Researcher: A proline just ahead of two consecutive arginines stands out at this site, in the basic tail of ferrous iron transport protein A from Promicromonosporaceae.

The target sequence is: MNDATPWRDLPVGARVVVRRRLDPAESAQARAEGRGSVWTDVIGIVRSVDDAGLTVHTDAPRDPSPREVHIPSASIETAKRIPRRPTRSRR

The starting minibinder, our first parent sequence, is: SKEEEKALKKWLKNNPKANKMFKKLAKLIKKKKYKKLLKVLSKSKFSNRSKVILLLALQYMVADDDEKQYQIDLMFFEFVDEPFTDNVEELINQ

Modeller: That proline is the target's Pro83, and the site also includes neighbouring strands and the loop carrying Pro61 and Arg62. Every structure and outcome here is computed from a predicted interface, not measured.

Researcher: Is binding gained or reduced when the binder's tyrosine 70 goes to isoleucine, leucine 74 to methionine and phenylalanine 77 to tyrosine?

Modeller: Greatly reduced, the prediction says. All three lie in the binder's fifth helix. Tyr70 rests on the target's Ile43, Pro61 and Arg62 and hydrogen-bonds to that arginine, whereas isoleucine only grazes Arg85. Met74 loosens the contact with target Asp41, while Tyr77 keeps most of the old ring's contacts. Losing hold of the target loop is a plausible cause, though the replacements are not separated.

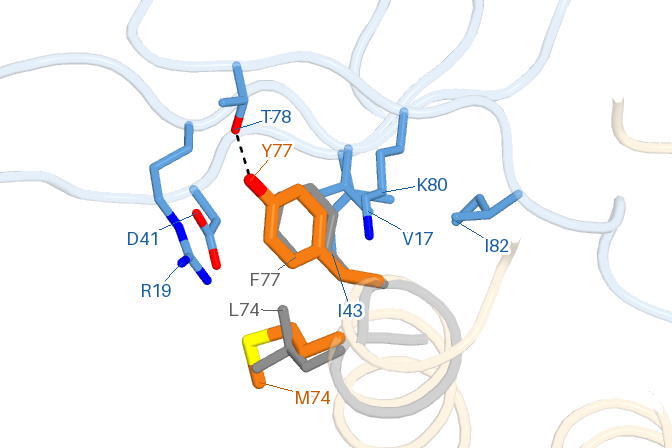
Phenylalanine 77 to tyrosine and leucine 74 to methionine near target Val17, Arg19, Asp41 and Lys80, with old side chains gray, new ones orange and target residues blue. The close-ups each come from a single predicted structure, whose polar contacts are dashed; the discussion ignores those that don't recur across predictions.

Researcher: Do aspartate 64 to glutamate and tyrosine 70 to glutamate render the binder less effective?

Modeller: No, more effective in the prediction. Glu70 still lies against the target's Pro61 and Arg62 and hydrogen-bonds to the arginine's backbone, so a ring appears unnecessary there. Glu64, in a loop, brushes target Arg88 and Arg90, where aspartate has no steady contact. Acids reaching towards arginines may explain the gain, but neither earns the credit alone. Both enter the parent sequence.

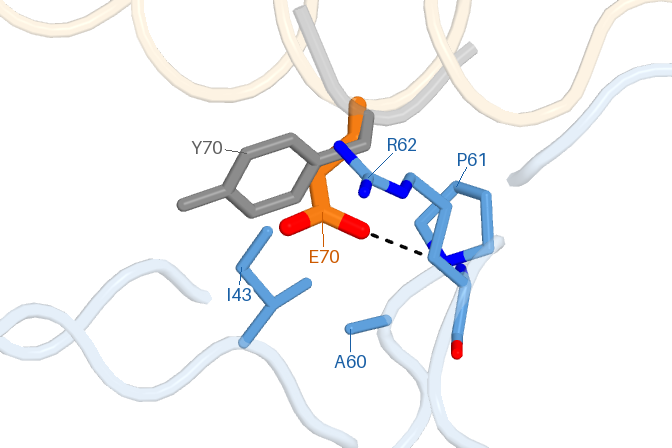
Tyrosine 70 to glutamate beside target Ile43, Pro61 and Arg62.

Researcher: What is the expected outcome of aspartate 66 to methionine, glutamate 67 to tryptophan and aspartate 86 to glutamine?

Modeller: Binding is likely impaired relative to the parent sequence. Met66, early in the fifth helix, keeps the target's Pro61 but gives up Arg62 and a salt bridge to Arg85. Trp67 leans more fully on target Arg62, and Gln86, in a loop, remains peripheral. Removing three acids opposite so many arginines probably outweighs the added packing.

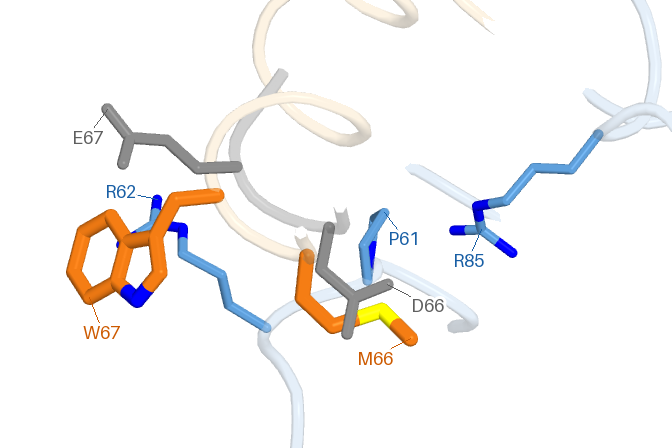
Aspartate 66 to methionine and glutamate 67 to tryptophan with target Pro61, Arg62 and Arg85.

Researcher: Is the variant with glutamine 69 to glutamate and threonine 85 to methionine a stronger binder?

Modeller: No, it is predicted to bind about as well. Glu69 stays on the target's Pro61 and exchanges contact with Pro86 for a salt bridge to Arg85, perhaps an even trade. The binder's Met85, in a loop, only skims target Arg81. Neither is kept.

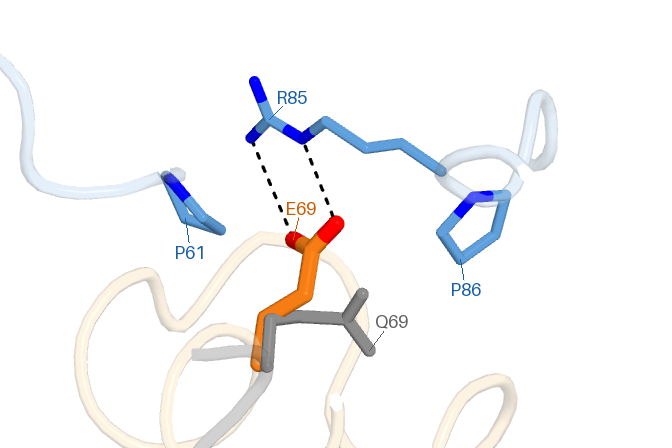
Glutamine 69 to glutamate among target Pro61, Arg85 and Pro86.

Researcher: Do glutamine 69 to tryptophan and aspartate 73 to isoleucine strengthen binding?

Modeller: No, modelled binding gets much weaker. Trp69 spreads across the target's Pro61, Arg85 and Arg88, and Ile73 touches Ile43, Pro61 and Ile82. But the salt bridge from binder Asp73 to target Arg15 disappears. I infer that greasy contact is a poor substitute for that charge partner, although the tryptophan may share the blame.

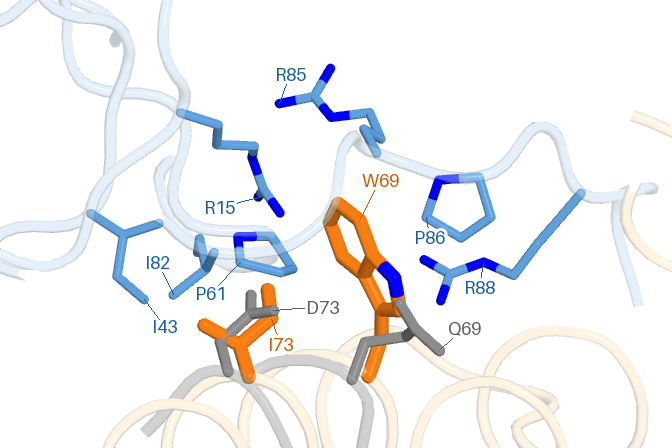
Aspartate 73 to isoleucine and glutamine 69 to tryptophan with target Arg15, Pro61, Ile82 and Arg85.

Researcher: Is binding gained or reduced with lysine 32 to glycine, leucine 56 to threonine and glutamine 69 to glutamate?

Modeller: Neither; it is essentially unchanged in the model. Binder position 32 makes no steady target contact either way. Shortening Leu56, in the fourth helix, removes its contact with the target's Pro83, while Glu69 pairs with Arg85 and Arg88. Lost packing and new salt bridges may cancel, and the parent sequence stays.

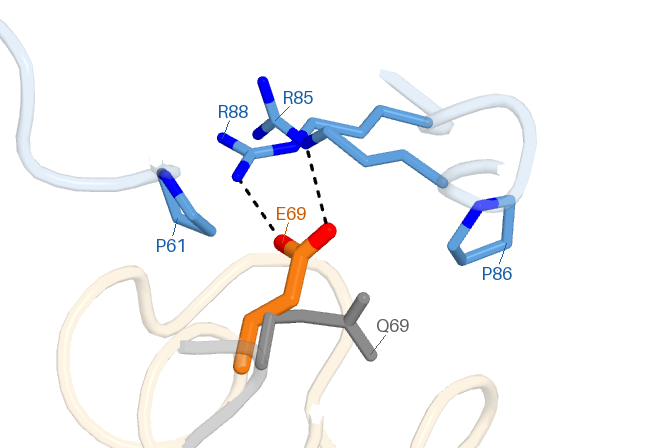
Glutamine 69 to glutamate near target Pro61, Arg85 and Arg88.

Researcher: Do alanine 63 to glutamate, glutamine 69 to glutamate and threonine 85 to methionine make the binder less effective?

Modeller: No, it is expected to be about equally effective. The loop residue Ala63 sits against the target's Pro86, whereas glutamate only brushes Thr87, Arg88 and Ser89. Glu69 again bridges to target Arg85 and Arg88, and Met85 finds no steady partner. Charge pairing seems to replace proline packing without a net gain, so none is adopted.

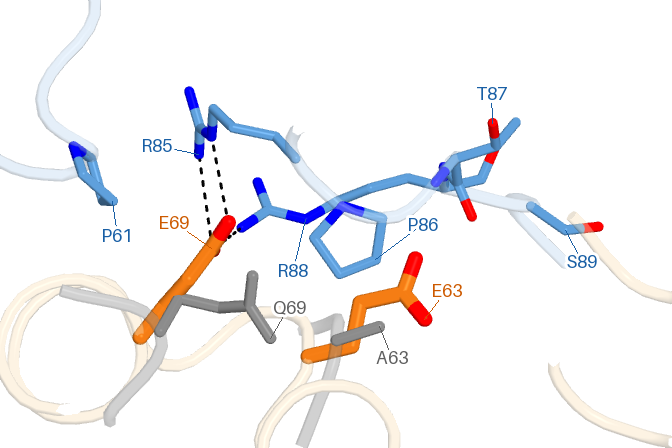
Glutamine 69 to glutamate and alanine 63 to glutamate along target Arg85, Pro86 and Arg88.

Researcher: What is expected from phenylalanine 76 to leucine with phenylalanine 84 to tyrosine?

Modeller: Binding is likely comparable to the parent sequence, which stays. Leu76 in the fifth helix and Tyr84 in the following loop both let go of the target's Ile82 but still cover Pro83, and Tyr84 keeps Arg81. Covering the proline with sizeable, largely nonpolar groups may be enough.

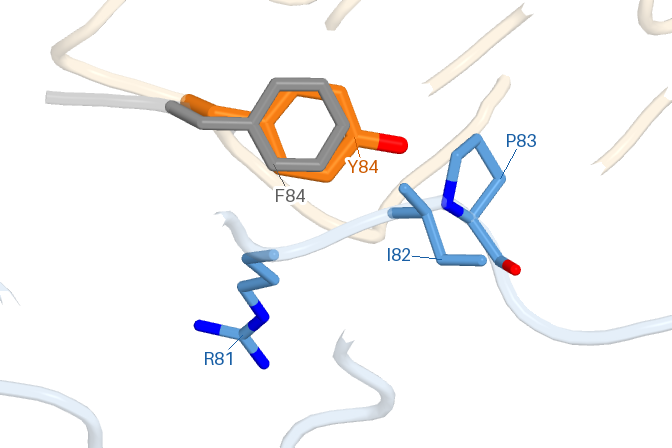
Phenylalanine 84 to tyrosine beside target Arg81, Ile82 and Pro83.

Researcher: Is the variant with glutamate 70 to aspartate, phenylalanine 76 to proline and aspartate 86 to glutamate a stronger binder?

Modeller: No, it is predicted to be far weaker, and its placement is too uncertain to read new contacts. Proline lacks the backbone hydrogen a helix needs, so it could distort the stretch facing the target's Ile82 and Pro83. The shorter Asp70 might also fall short of target Arg62. Both are conjectures, and Glu86's part is unknown.

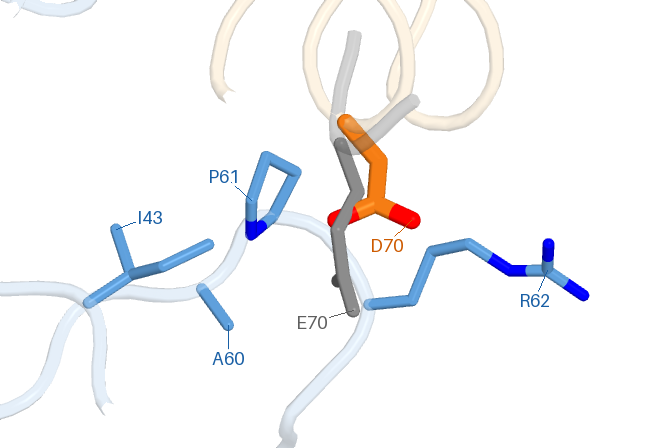
Glutamate 70 to aspartate with target Ile43, Pro61 and Arg62.

Researcher: Do serine 50 to threonine, alanine 63 to glutamate and glutamine 69 to glutamate strengthen binding?

Modeller: Yes, they strengthen predicted binding, and all three join the parent sequence. Glu69 takes over the salt bridge to the target's Arg85 from binder Asp66, Glu63 grazes target Arg88, and binder Asp86 gains a hydrogen bond to the backbone of target Arg84. Thr50, in the fourth helix, has no steady target contact. The same two glutamates bring no gain alongside Met85, and the contacts do not fully explain the difference.

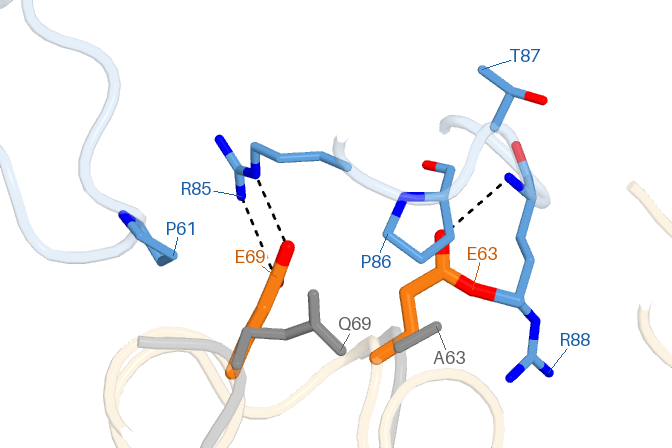
Glutamine 69 to glutamate and alanine 63 to glutamate near target Pro61, Arg85 and Arg88.

Researcher: Is binding gained or reduced with tyrosine 60 to aspartate and leucine 74 to isoleucine?

Modeller: Sharply reduced in the model. Tyr60, in the fourth helix, lies on the target's Pro86 and Arg88, with a backbone hydrogen bond to the latter; aspartate hardly reaches that arginine. Leu74 now spans target Val17, Asp41 and Ile43, but isoleucine, branching nearer the backbone, keeps only Asp41. Two packing patches shrink together, and an extra acid apparently cannot compensate.

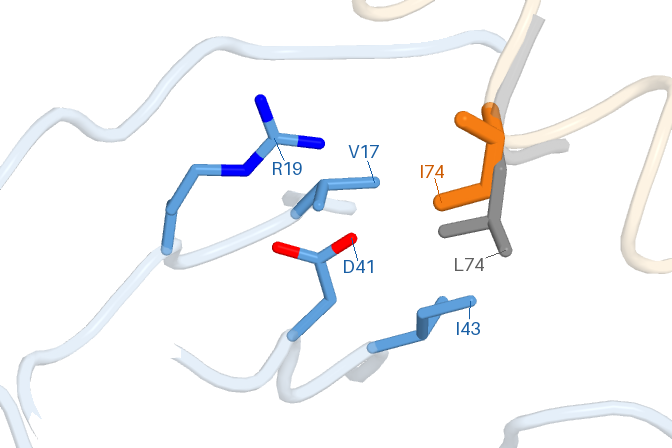
Leucine 74 to isoleucine facing target Val17, Asp41 and Ile43.

Researcher: Do arginine 49 to lysine, leucine 56 to threonine and valine 80 to alanine render the binder less effective?

Modeller: Yes, less effective by prediction. Binder position 49 has no steady target contact in either form. Thr56 again leaves the target's Pro83, and Ala80, in a loop, loses valine's backbone hydrogen bond to target Lys80. Valine's bulk may help position that backbone. Thr56 is tolerated in an earlier combination, which casts suspicion on Ala80 without isolating it.

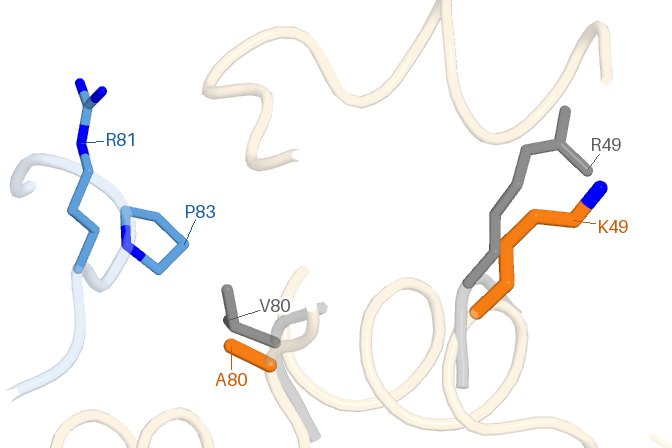
Valine 80 to alanine and arginine 49 to lysine with target Arg81 and Pro83.

Researcher: What is the expected outcome of phenylalanine 76 to tyrosine, phenylalanine 77 to tryptophan and aspartate 86 to asparagine?

Modeller: Binding is likely much impaired relative to the parent sequence. Both larger rings keep their partners: the target's Ile82 and Pro83 for Tyr76, and Val17, Arg19, Thr78 and Lys80 for Trp77. Neutral Asn86 loses aspartate's packing on target Pro83 and its salt bridge and hydrogen bond to Arg84. That may contribute, but the contacts do not clearly account for so large a drop.

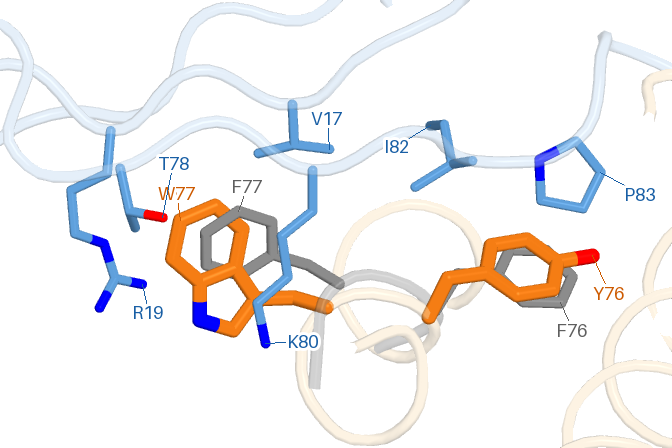
Phenylalanine 77 to tryptophan and phenylalanine 76 to tyrosine against target Val17, Arg19, Lys80 and Pro83.

Researcher: Is the variant with glutamate 70 to methionine and phenylalanine 76 to histidine a stronger binder?

Modeller: No, it is a much weaker one in the prediction. Glu70 by now touches the target's Ile43, Pro61 and Arg62, with a salt bridge and hydrogen bond to the arginine, while methionine holds nothing steadily. The more polar His76 leaves target Ile82 and Pro83 and only skims Arg19. Binder Leu74 loses its contacts too, suggesting that the whole helix shifts.

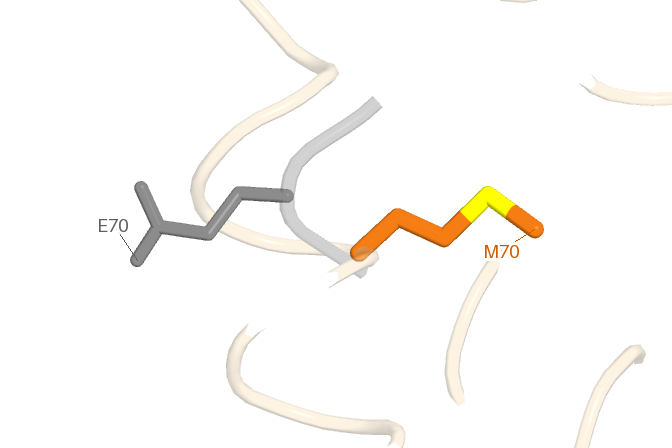
Glutamate 70 to methionine, with the old binder overlaid on the new pose and no target residue near enough to draw.

Researcher: Do glutamine 71 to lysine, phenylalanine 77 to glutamate and aspartate 86 to glutamine strengthen binding?

Modeller: No, computed binding gets weaker. Lys71 brings a positive charge close to the target's Arg62. Glu77 gains a salt bridge to target Arg19, but abandons Val17, loses the backbone hydrogen bond to Lys80 and approaches the acidic Asp41. Gln86 forfeits the bonds to target Arg84. Repulsion and lost anchoring probably outweigh the new pairing.

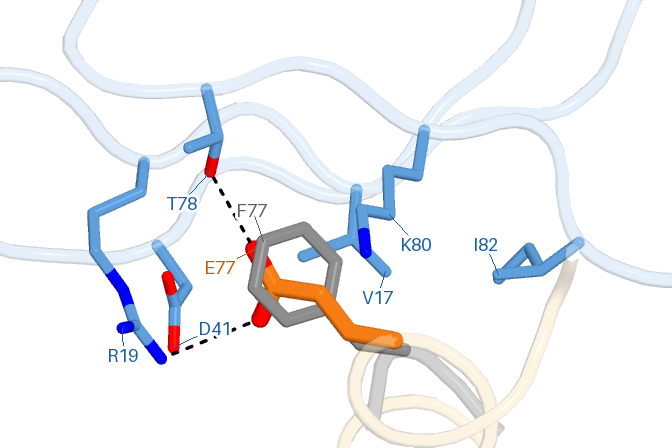
Phenylalanine 77 to glutamate among target Val17, Arg19, Asp41 and Lys80.

Researcher: Is binding gained or reduced with glutamate 69 to isoleucine and aspartate 86 to histidine?

Modeller: Reduced, according to the prediction. Ile69 keeps the target's Pro61 but cannot pair with Arg85. His86 turns from target Pro83 and Arg84 to lie against Arg81 and hydrogen-bond to it. That new contact apparently does not repay the two lost salt bridges.

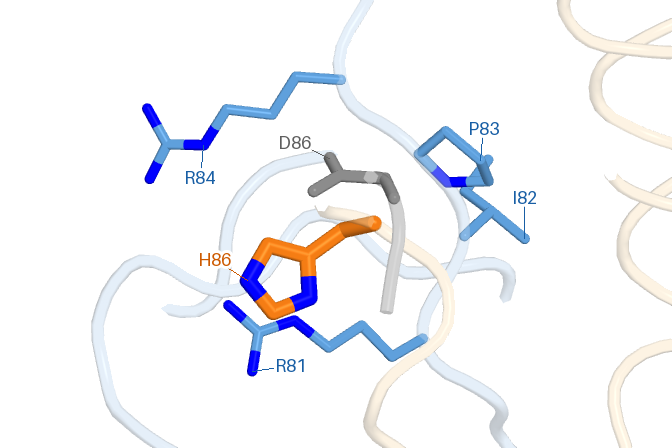
Aspartate 86 to histidine beside target Arg81, Pro83 and Arg84.

Researcher: Which design comes out best overall?

Modeller: The one carrying Thr50, Glu63, Glu64, Glu69 and Glu70. It is predicted to bind better than the start, with a confidently modelled interface.

Its sequence is: SKEEEKALKKWLKNNPKANKMFKKLAKLIKKKKYKKLLKVLSKSKFSNRTKVILLLALQYMVEEDDEKEEQIDLMFFEFVDEPFTDNVEELINQ

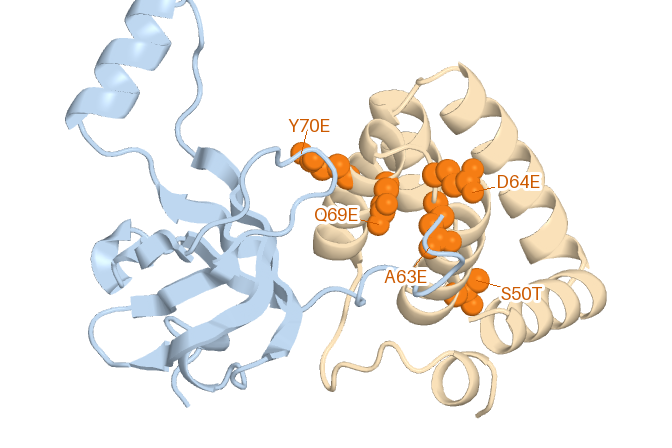
The whole final complex, target pale blue and binder pale orange, with side chains that differ from the start as orange spheres.

Researcher: What does this target want from a binder?

Modeller: The predictions favor acids that meet its arginines, arranged around a nonpolar core, though grouped replacements make each position's role an inference. The binder's Glu70 pairs with target Arg62, Asp73 with Arg15, Glu78 with Arg19, Asp86 with Arg84, and Glu69 with Arg85, although glutamine also serves at 69.

For packing, they favor binder Leu74 and Phe77 on the strands around target Val17, Tyr60 on target Pro86 and Arg88, and Val80 holding its backbone against target Lys80. Over target Pro83, binder position 76 accepts phenylalanine or leucine, and 84 phenylalanine or tyrosine.

They disfavor trading paired acids for neutral or greasy side chains, placing proline in the contact helix, setting like charges together, and replacing the binder's Tyr60 or Phe77 with acids, however basic the surroundings.